Mutating a nanobody against the BnaCnng75790D protein

The target is the BnaCnng75790D protein from Mesangiospermae: MTELGEKSRDISRWSLRGMTALVTGGSKGLGSAVVEELAMLGARVHTCARDETQLQECLLEWQAKGFQVTTSVCDVSSRVQREKLMETVSTLFQGKLNILVSLCTRKDH

The starting nanobody, numbered sequentially along its chain, is: QVQLQESGGGLVQPGGSLRLSCAASGFTFSKYGMSWVRQAPGEGREWVSAINSGSSKTYYADSVKGRFTIARDNVKNTLYLLMDSLKSDDTAVYYCARLDPDKWPGVDAYIWGQGTQVTVSS

The two are predicted to dock like this:
């Protein structure tokens, strides 16, 4: 019975292998869930947040899960820090960024 | 400069125990998570274990879970790996590693020590 062969191809359509992603605000809550989902689908993900300690803990967990994730400390409200973030991302991804998720924790709606 | 020096390896019989140590210098050890990685002869590097900066979370590869214990002493700037119930498959060079969070996680993602040889043989 080869029914799973067709569904395996359908599962492959969810693959992000070879894709690159930047997720701002990925150290907690929705942001970290987005990072994990993209990485689980095979994407290479860079994320940033202001809390260095929290980012480091996430990174260790993500590396333990085999996810391809990097992090940097960045306050995205700062133009200087955003510019440095984009330089880091450009270097990491050799100028190829496929996915951008800009998350903001500014309000509880 | 970041420097990591492993020690405590040696020859041990199957079922035996060893404790590996890693002396860290050149950075604020207590601010970083740390890892152990190993490389068997002719193989690629295999992640073994990790611990966060505060020792509140530890992580283990399935191949070593229940047999290995990672620990750290932030006063002595030292990382440890307690290895119990050793098997021949644990034979490898063991490396202490600090993940550099703003580098790509491939070959440049870790800052490595020189390694310490663990040999498990009957």
């Amino acid at each position: 019975m080869t029914e799973l062969g067709e569904k395996s191809r359908d599962i492959s359509r969810w693959s992000l292998r070879g894709m690159t992603a930047l997720v701002t605000g990925g150290s907690k809550g929705l942001g970290s869930a987005v990072v994990e989902e993209l990485a689980m689908l095979g994407a290479r993900v860079h994320t940033c947040a202001r809390d260095e300690t929290q980012l480091q803990e996430c990174l260790l967990e993500w590396q333990a899960k085999g996810f391809q994730v990097t992090t940097s400390v960045c306050d995205v409200s700062s133009r200087v820090q955003r510019e440095k973030l984009m330089e880091t991302v450009s270097t990491l991804f050799q100028g190829k960024l496929n996915i951008l998720v800009s998350l903001c924790t500014r309000k509880d709606h | 400069q970041v420097q990591l020096q492993e020690s405590g390896g040696g020859l041990v019989q199957p079922g035996g125990s060893l404790r590996l140590s890693c002396a860290a210098s050149g950075f604020t050890f207590s601010k970083y998570g740390m890892s152990w990685v190993r490389q068997a002869p002719g193989e690629g590097r295999e992640w073994v274990s990790a611990i966060n900066s505060g020792s509140s979370k530890t992580y283990y590869a399935d191949s070593v879970k229940g047999r290995f214990t990672i620990a750290r002493d932030n006063v002595k700037n030292t990382l440890y790996l307690l290895m119990d119930s050793l098997k021949s498959d644990d034979t490898a060079v063991y490396y202490c590693a600090r993940l550099d969070p703003d580098k790509w996680p491939g070959v440049d993602a870790y800052i490595w020590g020189q390694g310490t040889q663990v040999t498990v043989s009957s």

All structures and binding outcomes described here are computational predictions, and none has been measured.

Q: What happens when the binder receives p.Ser53Asp, in CDR2?

A: The mutation is predicted to impair binding. Ser53 only grazes target Gln56, and the mutant cannot be placed reliably on the target. A negative charge may be unwelcome near target Glu57, but that is an inference. The starting design remains the current lead.

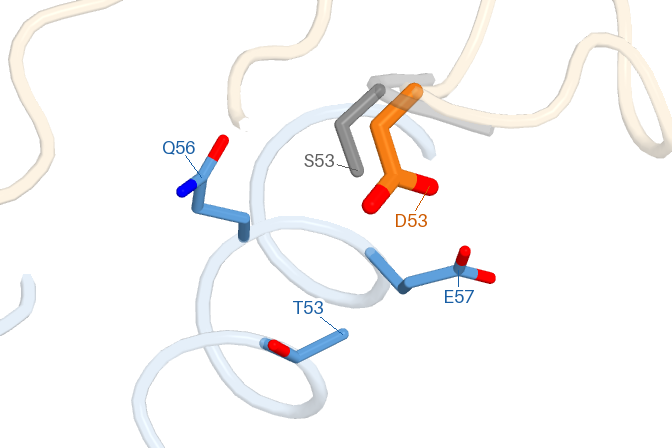
The p.Ser53Asp site, with the old side chain in gray, the new one in orange and target Thr53, Gln56 and Glu57 in blue. Dashes in these pictures mark polar contacts in a single prediction; a bond that most other predictions lack is treated as absent in the text.

Q: How does p.Gly33Ile, in CDR1, fare?

A: It is predicted to impair binding and is set aside. Gly33 lightly touches target Gln56 and Leu60, while the isoleucine mutant has no dependable pose. With the rest of the binder as it stands, a branched side chain may be hard to accommodate.

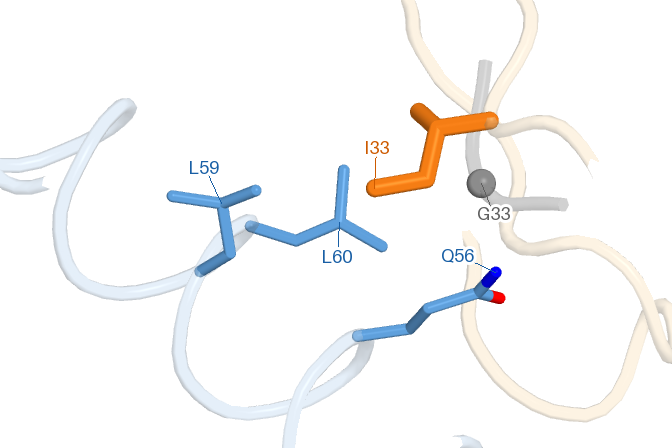
The p.Gly33Ile site beside target Gln56, Leu59 and Leu60.

Q: What would you expect from p.Tyr110Asp, in CDR3?

A: Predicted binding is about the same, and the lead stays. Tyr110 brushes target Gln63, whereas aspartate finds no lasting partner. The binder shifts: its Pro101 loses a backbone hydrogen bond to target Thr71 but settles against target Glu52, Leu55 and Gln56. Binder Leu99 and Trp104 lose target Gln63 and Arg44, respectively. These gains and losses may cancel.

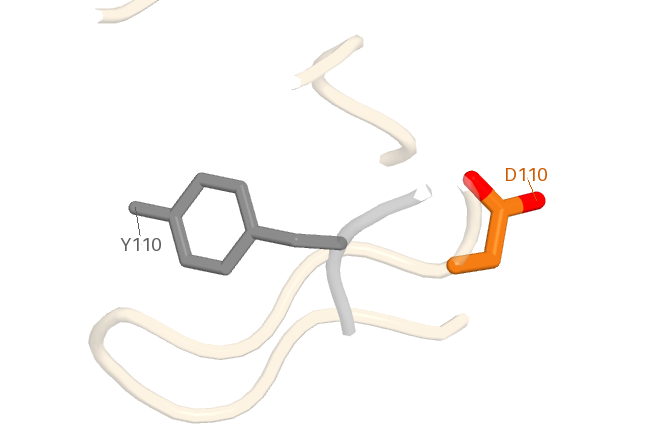
The p.Tyr110Asp site, with the old binder laid onto the new pose.

Q: What does removing a CDR3 proline ring with p.Pro101Ala do?

A: It leaves predicted binding essentially unchanged. Both residues form a backbone-to-backbone hydrogen bond with Thr71, on a target strand. That bond uses no side-chain atoms, which may explain the tolerance. The lead keeps proline.

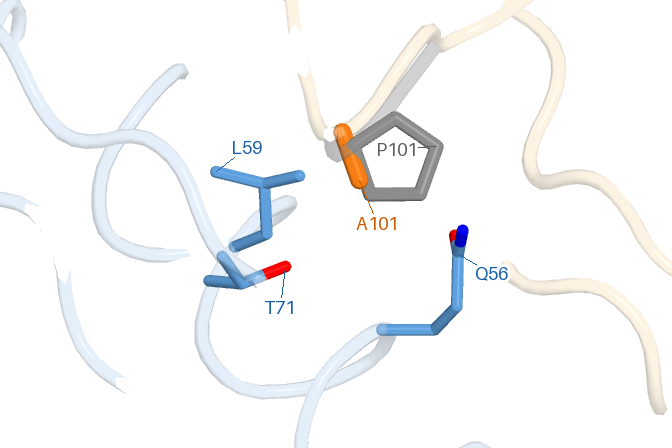
The p.Pro101Ala site with target Gln56, Leu59 and Thr71.

Q: What about a long, flexible side chain in CDR1, through p.Gly33Met?

A: This mutation is predicted to impair binding severely and is dropped. Glycine's faint contacts with target Gln56 and Leu60 give way to a complex too uncertain to interpret. Methionine may need more room than this spot offers.

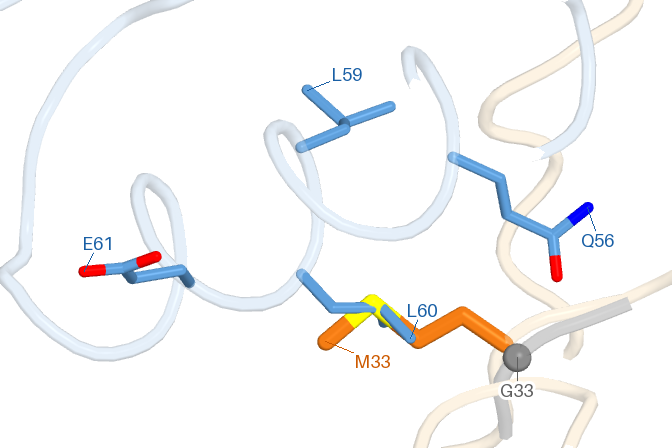
The p.Gly33Met mutant laid onto the earlier pose, with target Gln56, Leu59, Leu60 and Glu61.

Q: Suppose p.Gly33Leu in CDR1 comes together with p.Leu99Met in CDR3. What follows?

A: The pair is predicted to impair binding greatly, so neither is kept. In the lead, Gly33 skims target Gln56 and Leu60, and binder Leu99 rests against target Leu59 and Gln63. The mutant yields no trustworthy pose. The earlier results cast suspicion on position 33, but the two effects cannot be separated.

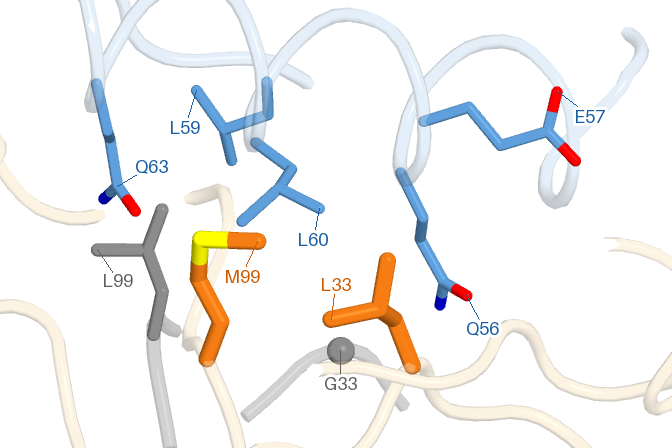
The p.Gly33Leu and p.Leu99Met sites with target Gln56, Glu57, Leu59, Leu60 and Gln63.

Q: How does the binder respond to p.Asp102Thr, in CDR3?

A: The change is predicted to improve binding, and this mutant becomes the current lead. Aspartate makes glancing contact with target Thr71 and Leu92; threonine keeps both and also grazes target Thr70. Elsewhere, binder Tyr32 now leans on target Gln56, and binder Pro101 on target Thr71. An uncharged side chain with a methyl group plausibly suits this partly nonpolar patch better than a carboxylate, which is costly to strip of water.

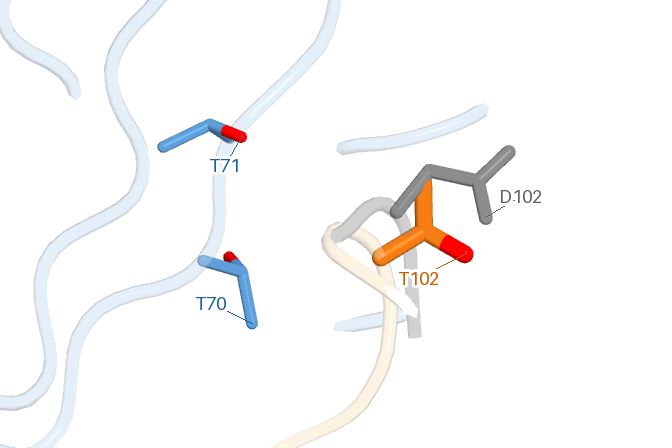
The p.Asp102Thr site beside target Thr70 and Thr71.

Q: What comes of making two CDR3 mutations at once, p.Leu99Gln and p.Tyr110His?

A: Together they are predicted to improve binding, and both enter the lead. Gln99 retains leucine's contacts with target Leu59 and Leu60 but not Gln63, and His110 gives up tyrosine's light touch on that same glutamine. Binder Ser53 gains backbone and side-chain hydrogen bonds to target Gln56. Meanwhile, binder Tyr32 and the Gly33 backbone let go of target Gln56, and binder Asn52 leaves target Glu57. The new hydrogen bonding may account for the gain, though neither mutation can be credited alone.

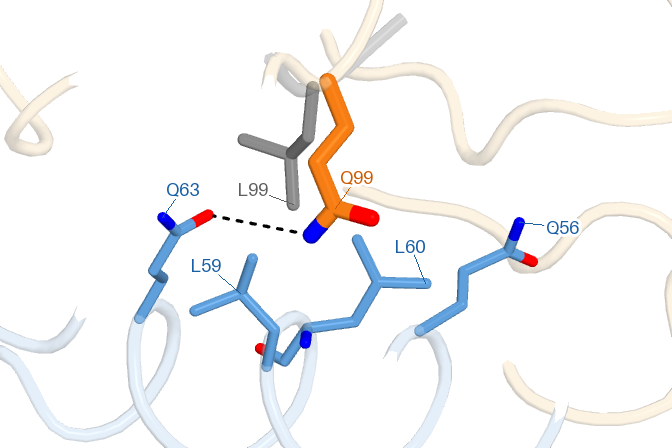
The p.Leu99Gln site with target Gln56, Leu59, Leu60 and Gln63.

Q: What if that CDR3 glutamine becomes aromatic, with p.Gln99Tyr?

A: Tyrosine is predicted to impair binding, so Gln99 stays. The ring keeps contact with target Leu59 but loses Leu60, and the hydrogen bonds from binder Lys31 and Ser53 to target Gln56 disappear. Its bulk may nudge the neighboring loops away from the target helix.

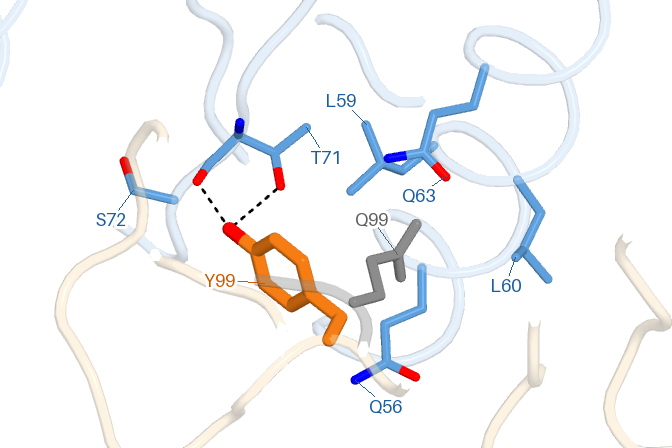
The p.Gln99Tyr site with target Gln56, Leu59, Leu60, Gln63, Thr71 and Ser72.

Q: Where does p.Pro101Leu, in CDR3, leave the design?

A: It is predicted to impair binding and is not carried forward. Leucine preserves proline's backbone bond to target Thr71 and reaches target Glu52 and Gln56, while binder Asn52 regains target Glu57. However, binder Ser53 loses its hydrogen bonds to target Gln56, and binder Pro105 parts from target Gln68. The added contacts apparently do not repay those they displace.

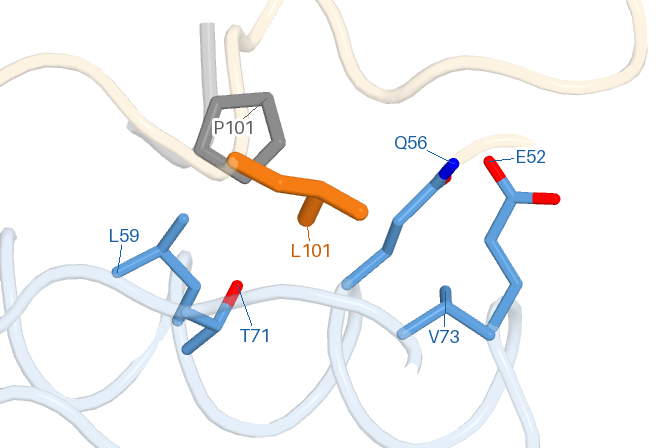
The p.Pro101Leu site with target Glu52, Gln56, Leu59, Thr71 and Val73.

Q: What is the effect of a smaller residue in CDR2, through p.Tyr59Thr?

A: The mutation is predicted to improve binding and joins the lead. Tyrosine lies against target Leu60, Glu61 and Ala64; threonine keeps the two nonpolar partners. Binder Ala50 and Asn52 now meet target Leu60, with Asn52 also reaching target Gln56, although binder Gln99 loses target Leu59 and Leu60. Removing the ring seems to let CDR2 sit more snugly on the helix.

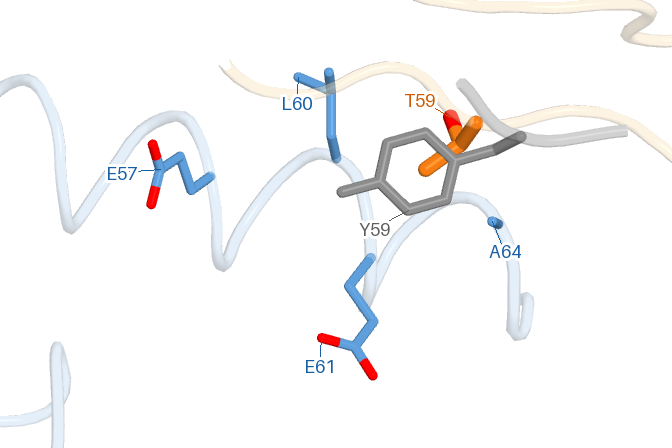
The p.Tyr59Thr site beside target Glu57, Leu60, Glu61 and Ala64.

Q: How does p.Thr102Gln, in CDR3, compare with the current lead?

A: Predicted binding holds about level, and Thr102 is retained. Threonine skims target Thr70, Thr71, Ser72 and Leu92, and the longer glutamine adds only a faint contact with target Thr88. Binder Lys57 also comes against target Glu61. Either neutral, polar side chain appears adequate at this lightly engaged position.

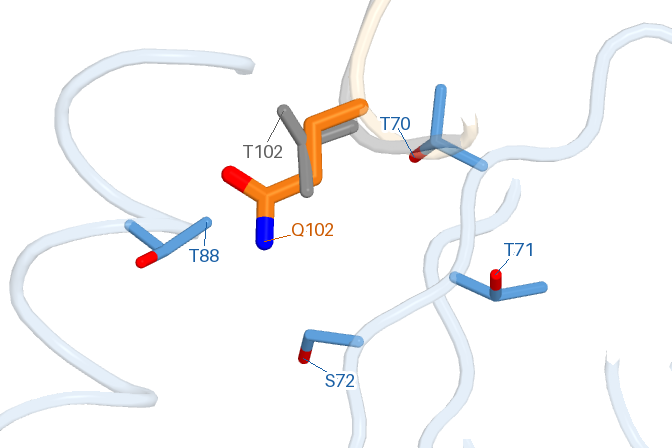
The p.Thr102Gln site with target Thr70, Thr71, Ser72 and Thr88.

Q: What does p.Gly33Ile, in CDR1, do to the current lead?

A: Here it is predicted to improve binding, and it is adopted. Gly33 has no persistent target contact in this lead, whereas isoleucine nestles against target Gln56 and Leu60, covering nonpolar surface on the helix. The same mutation is unfavorable in the starting design, so the intervening changes have presumably seated the binder in a way that leaves room for it. Which of them matters is not isolated.

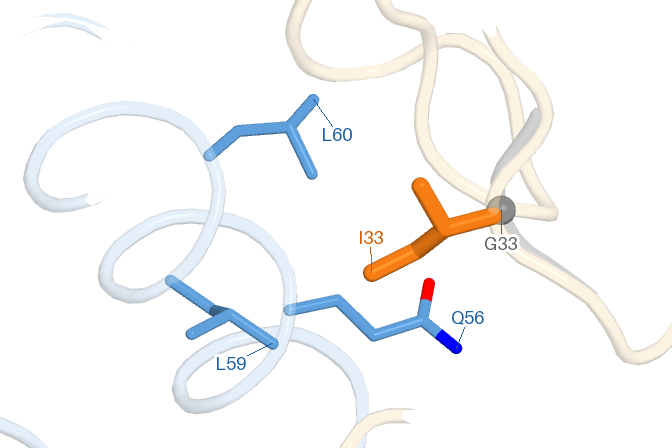
The p.Gly33Ile site with target Gln56, Leu59 and Leu60.

Q: And what does p.Pro101Leu, in CDR3, do in this background?

A: Once again it is predicted to impair binding, and proline stays. This time the backbone hydrogen bond to target Thr71 is lost, and leucine merely brushes target Leu59, Thr70 and Thr71. Since alanine is tolerated in the starting design, leucine's size is a likelier problem than the missing ring.

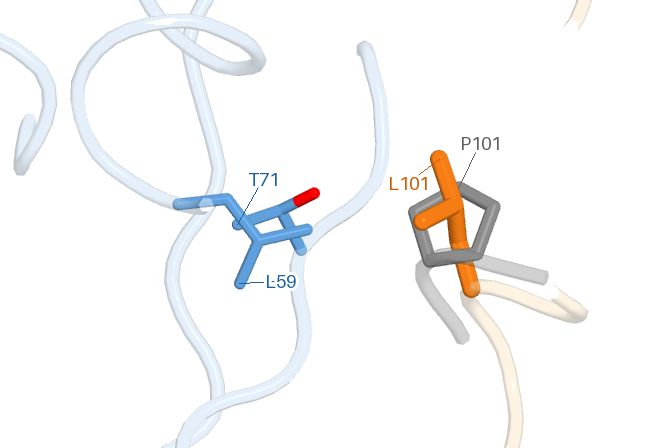
The p.Pro101Leu site beside target Leu59 and Thr71.

Q: What happens when p.His110Tyr returns this CDR3 position to its starting residue?

A: The reversal is predicted to improve binding, giving a new lead. Histidine has no stable partner, but tyrosine hydrogen-bonds to target Gln63, and binder framework Trp47 now presses against that glutamine too. Tyrosine's longer reach probably brings its hydroxyl within range in this pose, although it only grazes Gln63 in the starting design.

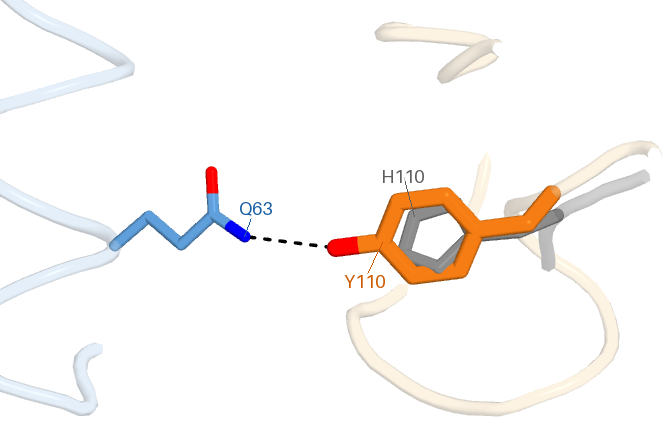
The p.His110Tyr site beside target Gln63.

Q: What would you predict for p.Ala50Leu, in CDR2?

A: It is predicted to impair binding sharply and is discarded. Both alanine and leucine contact target Leu60, so the larger residue gains no new partner. Binder Trp47 and Tyr110, however, both lose their interactions with target Gln63. The extra volume may act as a wedge in an already close fit.

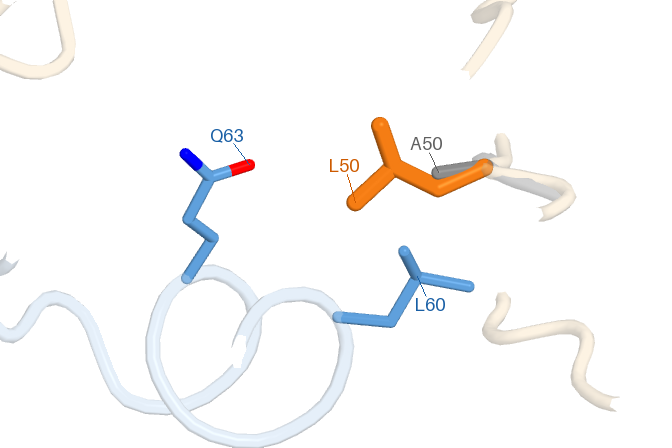
The p.Ala50Leu site with target Leu60 and Gln63.

Q: How does the neighboring CDR2 mutation p.Ile51Trp turn out?

A: Tryptophan is predicted to impair binding heavily, so Ile51 remains. Isoleucine scarcely reaches target Leu60, and tryptophan makes no consistent target contact. A hydrogen bond to target Glu57 passes from binder Ser56 to Ser55, while binder Lys57 and Thr59 lose target Leu60 and Ala64, respectively. This suggests an indirect effect, with the large ring distorting CDR2.

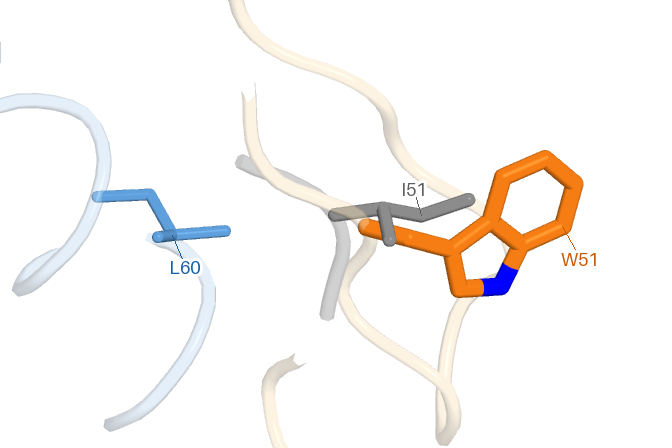
The p.Ile51Trp site beside target Leu60.

Q: What results from combining p.Lys57Arg in CDR2 with p.Trp104Tyr in CDR3?

A: The combination is predicted to impair binding, and the lead is unchanged. Arginine keeps lysine's contacts with target Glu57 and Leu60 and its salt bridge to Glu61, against which it also packs. Tyrosine keeps target Arg44, Gln68, Val69, Thr70 and Leu92 but loses tryptophan's contacts with Val45 and Phe93. Binder Pro105 also leaves target Gln68, and binder Trp47 and Tyr110 release target Gln63. The smaller ring may cover this patch less well, but neither mutation is tested alone.

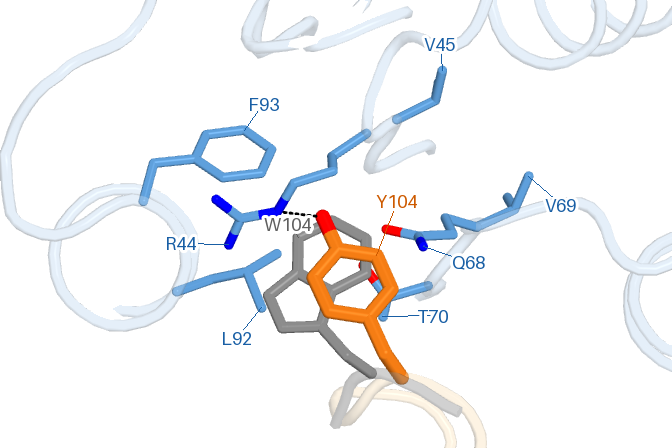
The p.Trp104Tyr site with target Arg44, Val45, Gln68, Val69, Thr70, Leu92 and Phe93.

The best design overall carries p.Gly33Ile, p.Tyr59Thr, p.Leu99Gln and p.Asp102Thr. Its interface is modelled with confidence, and it is predicted to bind far better than the starting nanobody.

Its sequence is: QVQLQESGGGLVQPGGSLRLSCAASGFTFSKYIMSWVRQAPGEGREWVSAINSGSSKTTYADSVKGRFTIARDNVKNTLYLLMDSLKSDDTAVYYCARQDPTKWPGVDAYIWGQGTQVTVSS

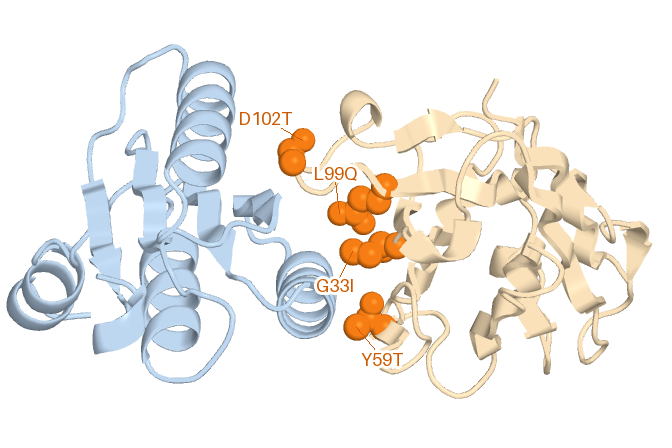
The final complex, with the target in pale blue, the binder in pale orange and side chains that differ from the start as orange spheres.

What, then, does this target want from a binder? Along its helix, the predictions favor a close fit around target Leu60, supplied by binder Ile33, Ala50, Asn52 and Thr59, with isoleucine helping only in the later background. Polar partners surround this core: binder Ser53 and the Lys31 backbone hydrogen-bond to target Gln56, binder Ser56 to target Glu57, and binder Tyr110 to target Gln63. Binder Lys57 pairs its charge with target Glu61, and binder Trp47 covers target Gln63 and Ala64.

On the target's strands, the favored design has a compact residue at binder position 101, bonded through its backbone to target Thr71, and a neutral, polar one at 102. The broad ring of binder Trp104 spans the strands and reaches target Leu92 and Phe93.

In the backgrounds tried, the predictions disfavor aspartate at binder position 53, methionine at 33, tyrosine at 99, leucine at 50 or 101, and tryptophan at 51. They favor added bulk where the pose appears to leave room for it and the hydrogen bonds to target Gln56, Gln63 and Thr71 survive.